The target is the cobalamin biosynthesis protein CbiX from Betaproteobacteria, possibly a single domain of it.

Target sequence: MVKKAIILFSHGARDPRWKEPIINVQKLIQAQNPEMIVELAFLELMSPTLSECIEDIISKEIYQMTLVPIFFGQGGHIREDLPKLLAACSQKYPQMDLTVKPAVGEDLGVLQAIAKYCTDQ

Starting nanobody, numbered sequentially along its chain: QWQLVESGGGLVQAGGSLRLSCTASGFISSFDFIGWYRQTAGNEREWVAFIDSDGNTYYADSVKGRFTISRDNAKNTVYLQMNSLKPEDTAVYYCAAQIFERGKPYIYWGQGTPVTVSS

The two are predicted to dock like this:
Amino acid sequence: MVKKAIILFSHGARDPRWKEPIINVQKLIQAQNPEMIVELAFLELMSPTLSECIEDIISKEIYQMTLVPIFFGQGGHIREDLPKLLAACSQKYPQMDLTVKPAVGEDLGVLQAIAKYCTDQ
Amino acid sequence: QWQLVESGGGLVQAGGSLRLSCTASGFISSFDFIGWYRQTAGNEREWVAFIDSDGNTYYADSVKGRFTISRDNAKNTVYLQMNSLKPEDTAVYYCAAQIFERGKPYIYWGQGTPVTVSS
């Protein structure tokens, strides 16, 4: 089996506690997929950046990656910044096979979980 | 010292039960997750059940309601009670522990214990 990586990509914030829920998602994915590489990357204000994250994964000779944007909506960051970053990364690493999933806020399963959470006791 | 040793595997008839044990050389409360994985021939290891540091339990859909994971911190041991066993539960079962240190995951694996469920 070819090794694959998942990149949990989010905005970042100055407060380091901002990433704690994303780390919890990372831990759950890793426990359920113990041989998969699961990394966090940030658009700004936190390390690593997306480019640094991809470089680290490639340094481990892993070229198949799935990018999962941890964004609720499709604001300017998804529509404008992410395509530019992805184009730059693809140009820098032509051997990379990067799949980009829709942002988590677009997934019906995620939305159903949020709705259930809002009404559970 | 960070060794995991499984025991309790064997041959059992469908509908039967087995209890697997995993004894750690260190404190099991130190891991973020500890639990059980299994591997059938020609497939990747798949998760079965694990316990997090807060004591929450997680089960794969294929084993929910039939398997129960538990731990005994005083004995540094994690147990997997497997009831209502089916032939498709036949696999090598591995104990594994995961710790995040400075944001990086480390996984420690046991040697595996075979379980065969005959029809």

All structures and changes in binding described here are computed predictions, not measurements.

## Round 1: Phe50Leu

The starting nanobody is the first baseline. Its Phe50, in CDR2, lies against the target's helical residues Ala31 and Gln32, and the edit replaces it with leucine.

Predicted binding is greatly improved. Leu50 keeps the contact with Ala31 and gives up Gln32, while the binder's Gln98 now also rests against Ala31. A plausible reading is that the smaller hydrophobic side chain lets the helix seat more comfortably than a rigid ring does. Phe50Leu joins the baseline.

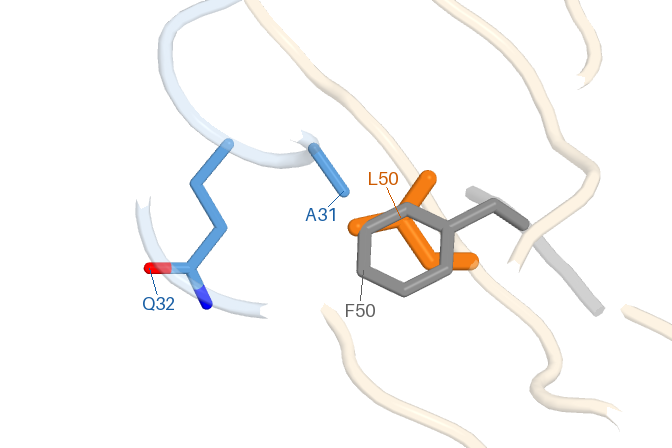
Phe50Leu, with the old side chain in gray, the new one in orange, and target residues Ala31 and Gln32 in blue. Throughout, dashed lines are the polar contacts of just the one model drawn; some don't hold up in repeat predictions, and the text doesn't count them.

## Round 2: Phe100Pro

In CDR3, Phe100 covers Gln26, Lys27 and Gln30 of the target helix. Here it becomes proline.

The edit is predicted to be harmful. Pro100 has no lasting contact with the target. The binder's Tyr58 also loses target Leu28, and its Gln98 loses both Gln30 and a hydrogen bond to the Ala31 backbone. New contacts, including a salt bridge from binder Arg45 to target Glu35, do not compensate. Proline probably costs both the ring's broad surface and some of the loop's shape. The baseline keeps Phe100.

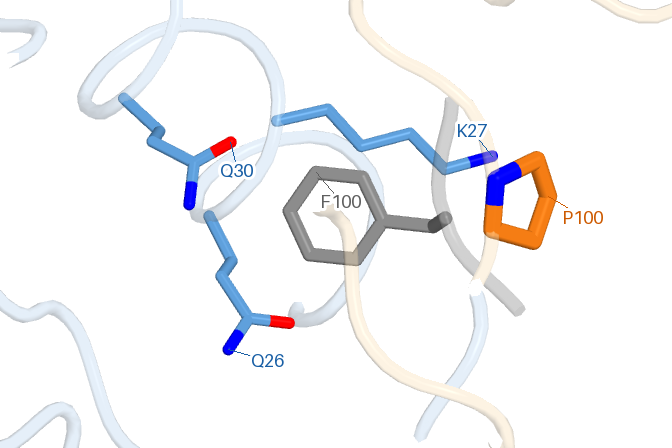
Phe100Pro beside target residues Gln26, Lys27 and Gln30.

## Round 3: Phe31Val and Gln98Thr

The binder's Phe31, in CDR1, has no stable partner on the target. Gln98, in CDR3, hydrogen-bonds to the backbone of target Lys27 and Ala31 and leans on Gln30 and Ala31. They become valine and threonine, respectively.

Together the edits improve predicted binding, and both enter the baseline. Val31 stays out of contact, Thr98 only grazes target Ala31, and the binder's Phe100 loses Gln26. The contacts do not explain the gain, and neither edit can be credited alone.

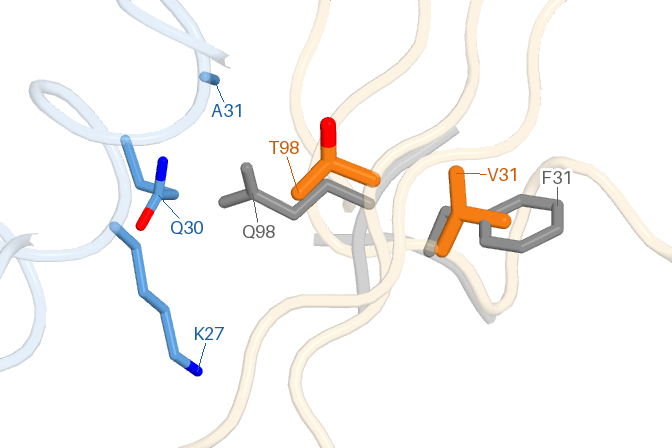
Gln98Thr and Phe31Val, with target residues Lys27, Gln30 and Ala31.

## Round 4: Thr98Met and Phe100Trp

Both edits enlarge CDR3 side chains. Thr98 just reaches target Ala31, while Phe100 now sits on Lys27 and Gln30.

The pair is predicted to be helpful. Met98 lies along Lys27, Gln30 and Ala31, and Trp100 spans Gln26, Lys27 and Gln30. Lysine and glutamine have polar tips but hydrocarbon stems, which a flexible methionine and a wide indole ring can cover. That added burial may account for the gain, though each edit's share is unknown. Both are carried forward.

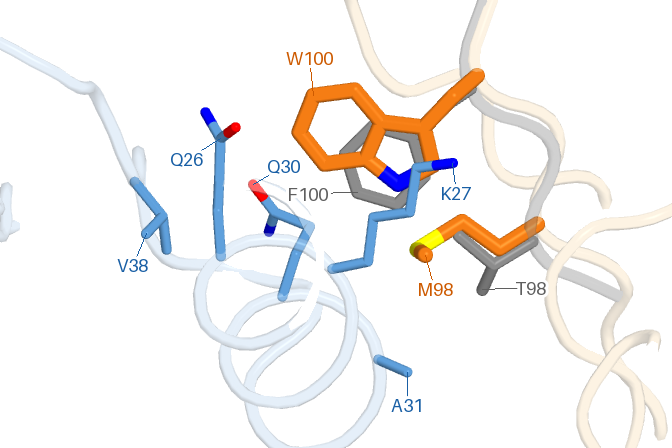
Thr98Met and Phe100Trp among target residues Gln26, Lys27, Gln30, Ala31 and Val38.

## Round 5: Glu101Ile

Glu101 is in CDR3 but makes no persistent contact with the target. The edit trades its negative charge for a branched hydrocarbon.

Predicted binding is essentially unchanged. Ile101 does not engage the target either, which suggests that this side chain matters little to the interface despite neighboring Trp100. Glu101 stays in the baseline.

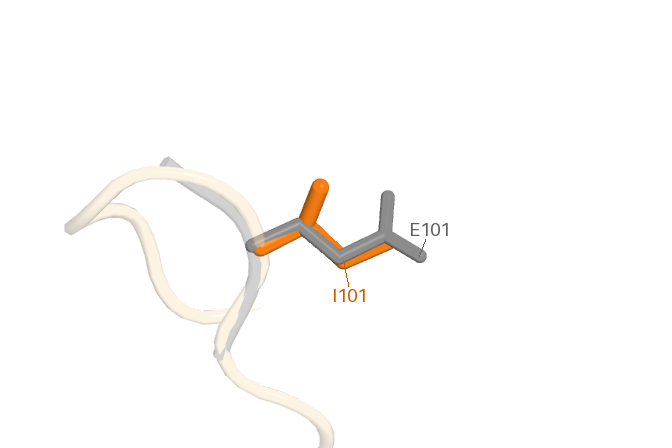
Glu101Ile, with no target residue near enough to be drawn.

## Round 6: Phe33Tyr and Leu50Val

Phe33, in CDR1, touches target Lys27, Leu28 and Ala31, and Leu50, in CDR2, meets Ala31 as well. One edit adds a hydroxyl to the ring, and the other shortens the aliphatic side chain.

This combination is predicted to be very harmful. Tyr33 keeps the same partners, but Val50 hardly reaches Ala31. Valine may leave a gap beside the small alanine, or the hydroxyl may be costly to bury; the round cannot separate these possibilities. Neither edit is kept.

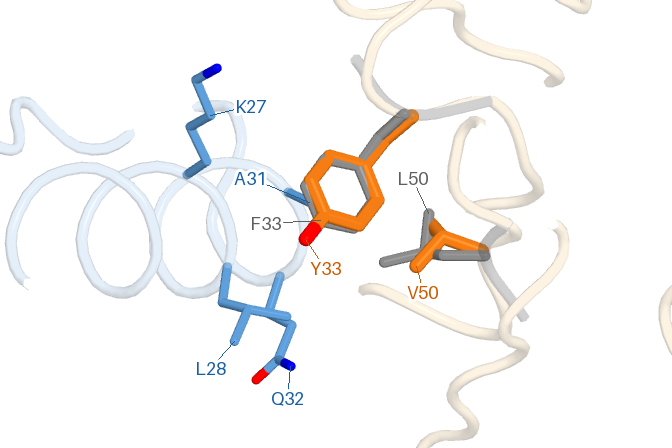
Phe33Tyr and Leu50Val near target residues Lys27, Leu28, Ala31 and Gln32.

## Round 7: Leu50Arg and Trp100Ile

Arginine replaces the binder's Leu50, next to target Ala31, and isoleucine replaces Trp100, which covers Gln26, Lys27 and Gln30.

Predicted binding is sharply reduced. The variant cannot be placed reliably on the target, so its contacts are unknown. On chemical grounds, a long charged side chain in a snug nonpolar spot and the loss of the indole surface could each contribute. The baseline stands.

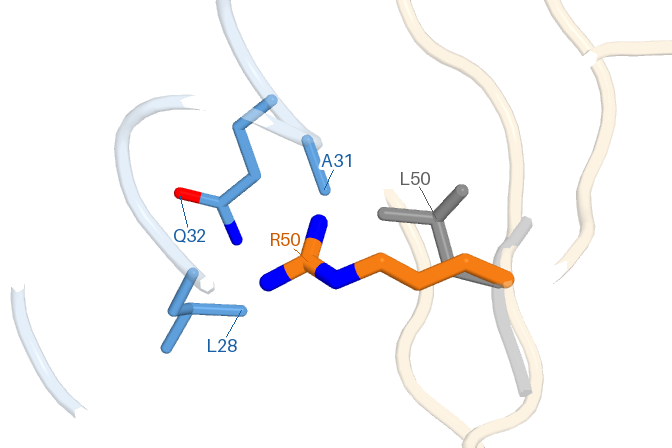
Leu50Arg, with the variant laid onto the earlier design's pose, beside target residues Leu28, Ala31 and Gln32.

## Round 8: Tyr58Glu and Trp100Tyr

Tyr58, in CDR2, rests on target Leu28 and becomes glutamate. Trp100, over Gln26, Lys27 and Gln30, becomes tyrosine.

The result is a large reduction in predicted binding. Glu58 loses Leu28. Tyr100 leaves Gln30, touches Ile23, Gln26 and Lys27, and hydrogen-bonds to Gln26, while binder Arg45 forms a salt bridge with target Glu35. A carboxylate is probably a poor partner for leucine, and the smaller ring at 100 may add to the cost despite the new polar contacts. Both edits are dropped.

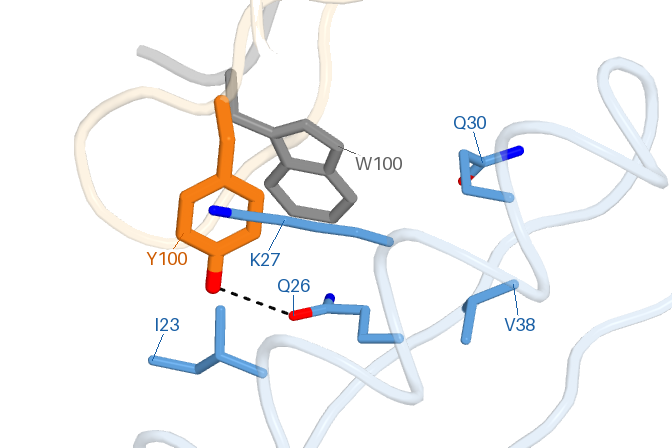
Trp100Tyr with target residues Ile23, Gln26, Lys27, Gln30 and Val38.

## Round 9: Tyr58Ser

This time the binder's Tyr58, the partner of target Leu28, changes alone, to serine.

Serine is predicted to be harmful here. It makes no steady contact with the target, and no other contacts change. The likely cause is that such a short, polar side chain cannot shield the leucine as a ring does. Tyr58 remains.

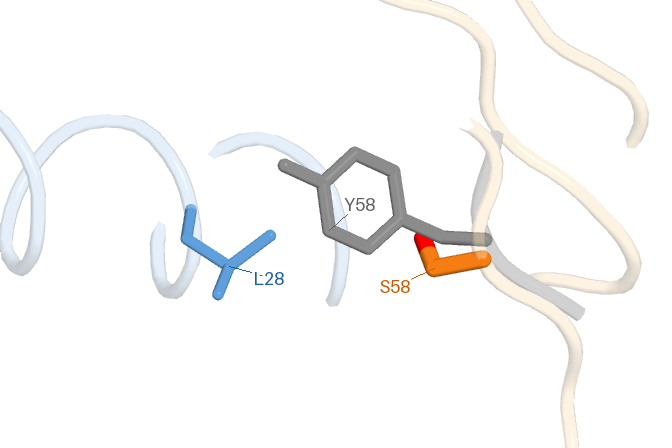
Tyr58Ser next to target residue Leu28.

## Round 10: Pro105Gly and Ile107Thr

Further along CDR3, Pro105 meets target Gln30, and Ile107 meets Pro34 in the loop after the target helix. They become glycine and threonine.

With both edits, predicted binding is reduced. Neither new residue holds on to the target. Lost nonpolar surface is a reasonable explanation, and glycine may also loosen a loop that proline stiffens. The baseline takes neither edit.

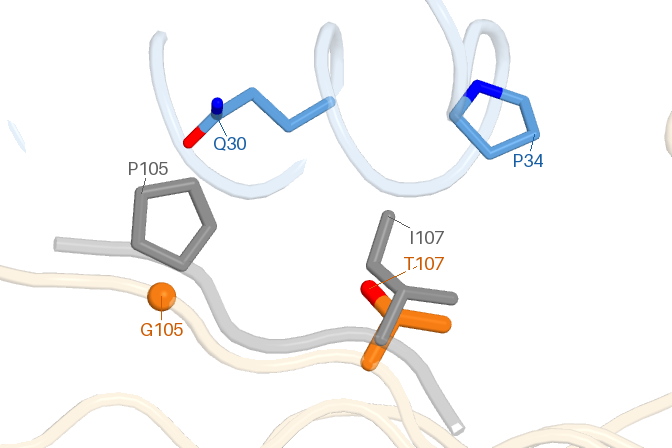
Pro105Gly and Ile107Thr with target residues Gln30 and Pro34.

## Round 11: Trp100Gln and Pro105Gln

Glutamine replaces both Trp100, which spans target Gln26, Lys27 and Gln30, and Pro105, which also touches Gln30.

The edits are predicted to be strongly harmful. Gln105 still reaches Gln30, but Gln100 retains only Lys27. A narrow polar side chain presumably cannot stand in for the indole, and the loop may miss proline's rigidity. The variant is set aside.

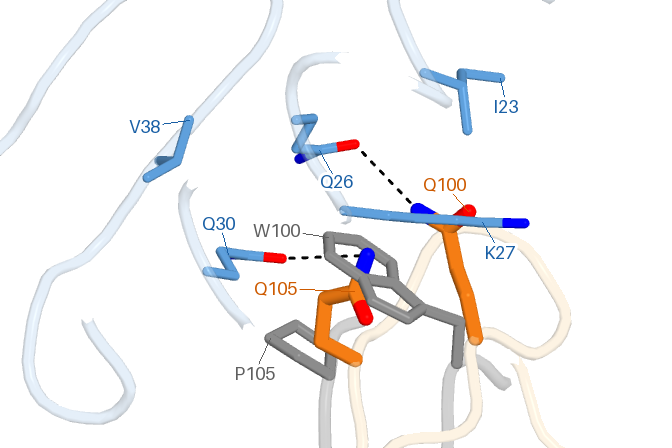
Trp100Gln and Pro105Gln with target residues Ile23, Gln26, Lys27, Gln30 and Val38.

## Round 12: Trp100Ser and Ile107Val

Serine takes the place of Trp100 over target Gln26, Lys27 and Gln30. Ile107, against target Pro34, becomes valine.

Predicted binding is greatly reduced. Ser100 merely brushes Lys27, and Val107 no longer holds Pro34, although it is only one carbon smaller. CDR3 appears to lose its grip on both the helix and the following loop. The baseline is retained.

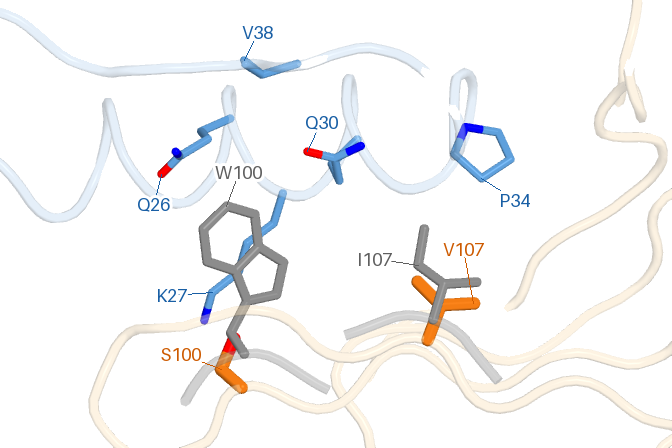
Trp100Ser and Ile107Val with target residues Gln26, Lys27, Gln30, Pro34 and Val38.

## Round 13: Trp100Phe and Ile107Pro

The same binder positions change again: Trp100, on the target helix, returns to phenylalanine, and Ile107, on target Pro34, becomes proline.

This pairing is predicted to be harmful and is not adopted. Phe100 keeps Lys27 and Gln30 but misses Gln26, and Pro107 is out of contact. The binder's Asp32 and Met98 also stop nestling against Lys27. The penalty is smaller than in round 12, perhaps because a ring still covers part of the helix, although position 107 differs too.

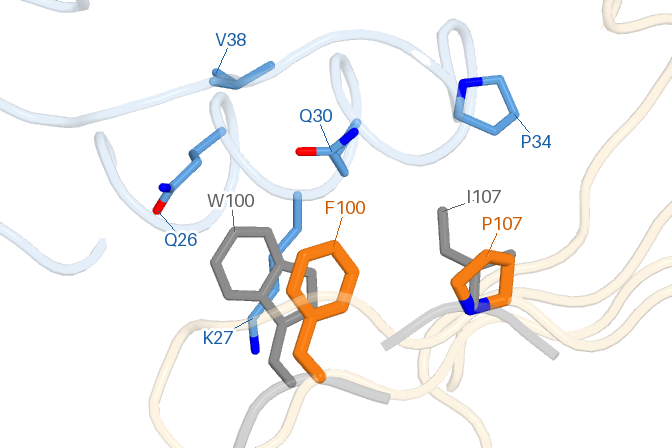
Trp100Phe and Ile107Pro with target residues Gln26, Lys27, Gln30, Pro34 and Val38.

## Round 14: Trp100Gln

Here glutamine replaces Trp100, the cover for target Gln26, Lys27 and Gln30, with no accompanying edit.

Predicted binding is reduced, so Trp100 stays. Gln100 touches Lys27 and hydrogen-bonds to Gln26, but that bond apparently cannot repay the lost surface. The larger drop in round 11 suggests that Pro105Gln carries its own cost, at least alongside Gln100.

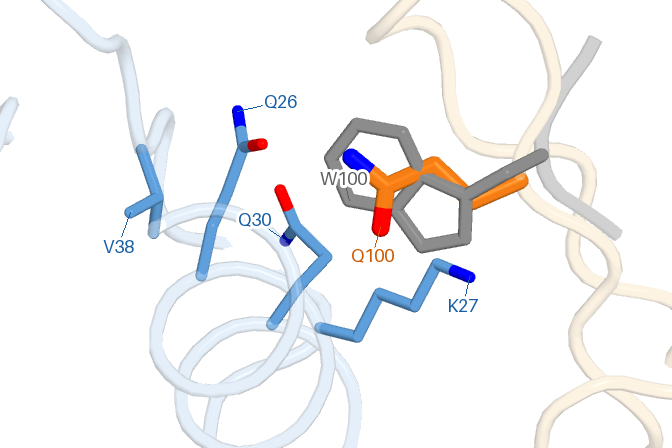
Trp100Gln beside target residues Gln26, Lys27, Gln30 and Val38.

## Round 15: Trp100Asn and Pro105Gln

Trp100, across target Gln26, Lys27 and Gln30, becomes asparagine, while Pro105, at Gln30, becomes glutamine.

A steep reduction in predicted binding follows. Asn100 makes only glancing contact with Lys27, and Gln105 skims Lys27 and Gln30. As in round 11, polar amides seem poor substitutes for these rings. Neither edit enters the baseline.

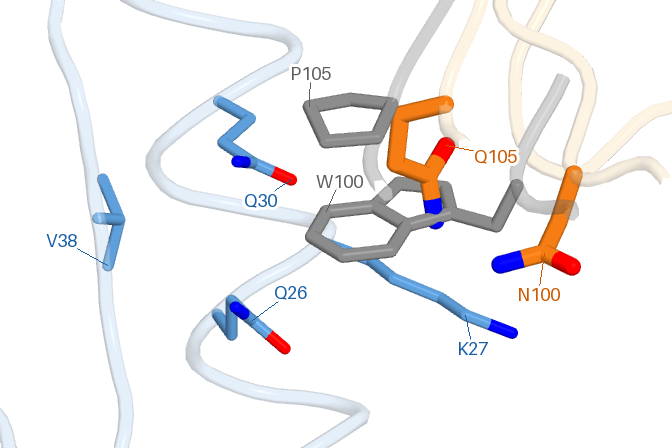
Trp100Asn and Pro105Gln with target residues Gln26, Lys27, Gln30 and Val38.

## Round 16: Tyr58His

In CDR2, histidine replaces Tyr58, which lies against target Leu28.

The edit is predicted to be harmless, with no clear gain. His58 preserves the Leu28 contact that serine and glutamate lose, suggesting that a flat ring matters more here than tyrosine's hydroxyl. The baseline keeps Tyr58.

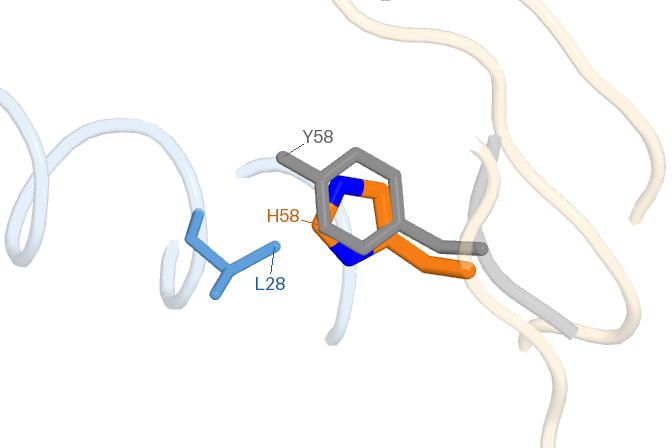
Tyr58His next to target residue Leu28.

## The best design and what the predictions favor

The best design is the baseline from round 4, which differs from the start by Phe31Val, Phe50Leu, Gln98Met and Phe100Trp. Its predicted binding is greatly improved over the start, and its interface is modelled with moderate confidence.

Final sequence: QWQLVESGGGLVQAGGSLRLSCTASGFISSVDFIGWYRQTAGNEREWVALIDSDGNTYYADSVKGRFTISRDNAKNTVYLQMNSLKPEDTAVYYCAAMIWERGKPYIYWGQGTPVTVSS

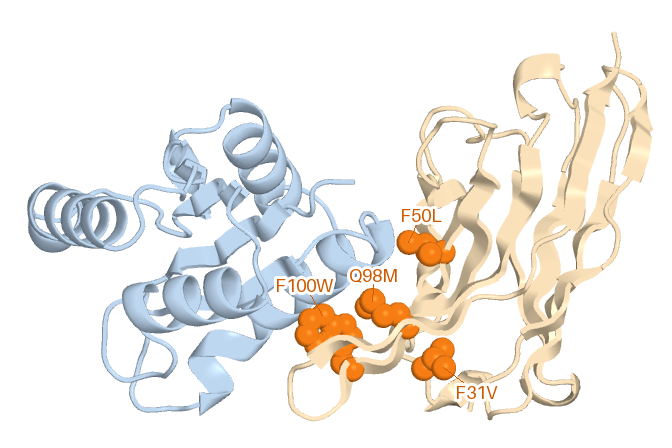
The whole final complex, with the target in pale blue, the binder in pale orange, and side chains that differ from the start as orange spheres.

The predictions favor a binder that covers the target helix from Gln26 to Gln32, and the nearby Pro34, with well-fitted, largely nonpolar side chains. In CDR3, that means a broad tryptophan at 100, accompanied by methionine at 98, proline at 105 and isoleucine at 107, although the evidence for those companions comes from combined edits. In CDR2, it means leucine at 50 against target Ala31, and a ring at 58, tyrosine or histidine, against Leu28.

The binder's Phe33 also lies on the helix, and its Asp32 forms a salt bridge with target Lys27. Framework residues Tyr37, Glu44, Trp47 and Trp109 complete the modelled interface, but like Asp32 they are never varied.

The predictions argue against proline or small and polar side chains at 100, phenylalanine at 50, and losing the ring at 58. Paired edits also counsel caution with valine or arginine at 50, tyrosine at 33, and trimming 105 or 107. Above all, they disfavor giving up broad coverage of the helix in exchange for an extra hydrogen bond or salt bridge.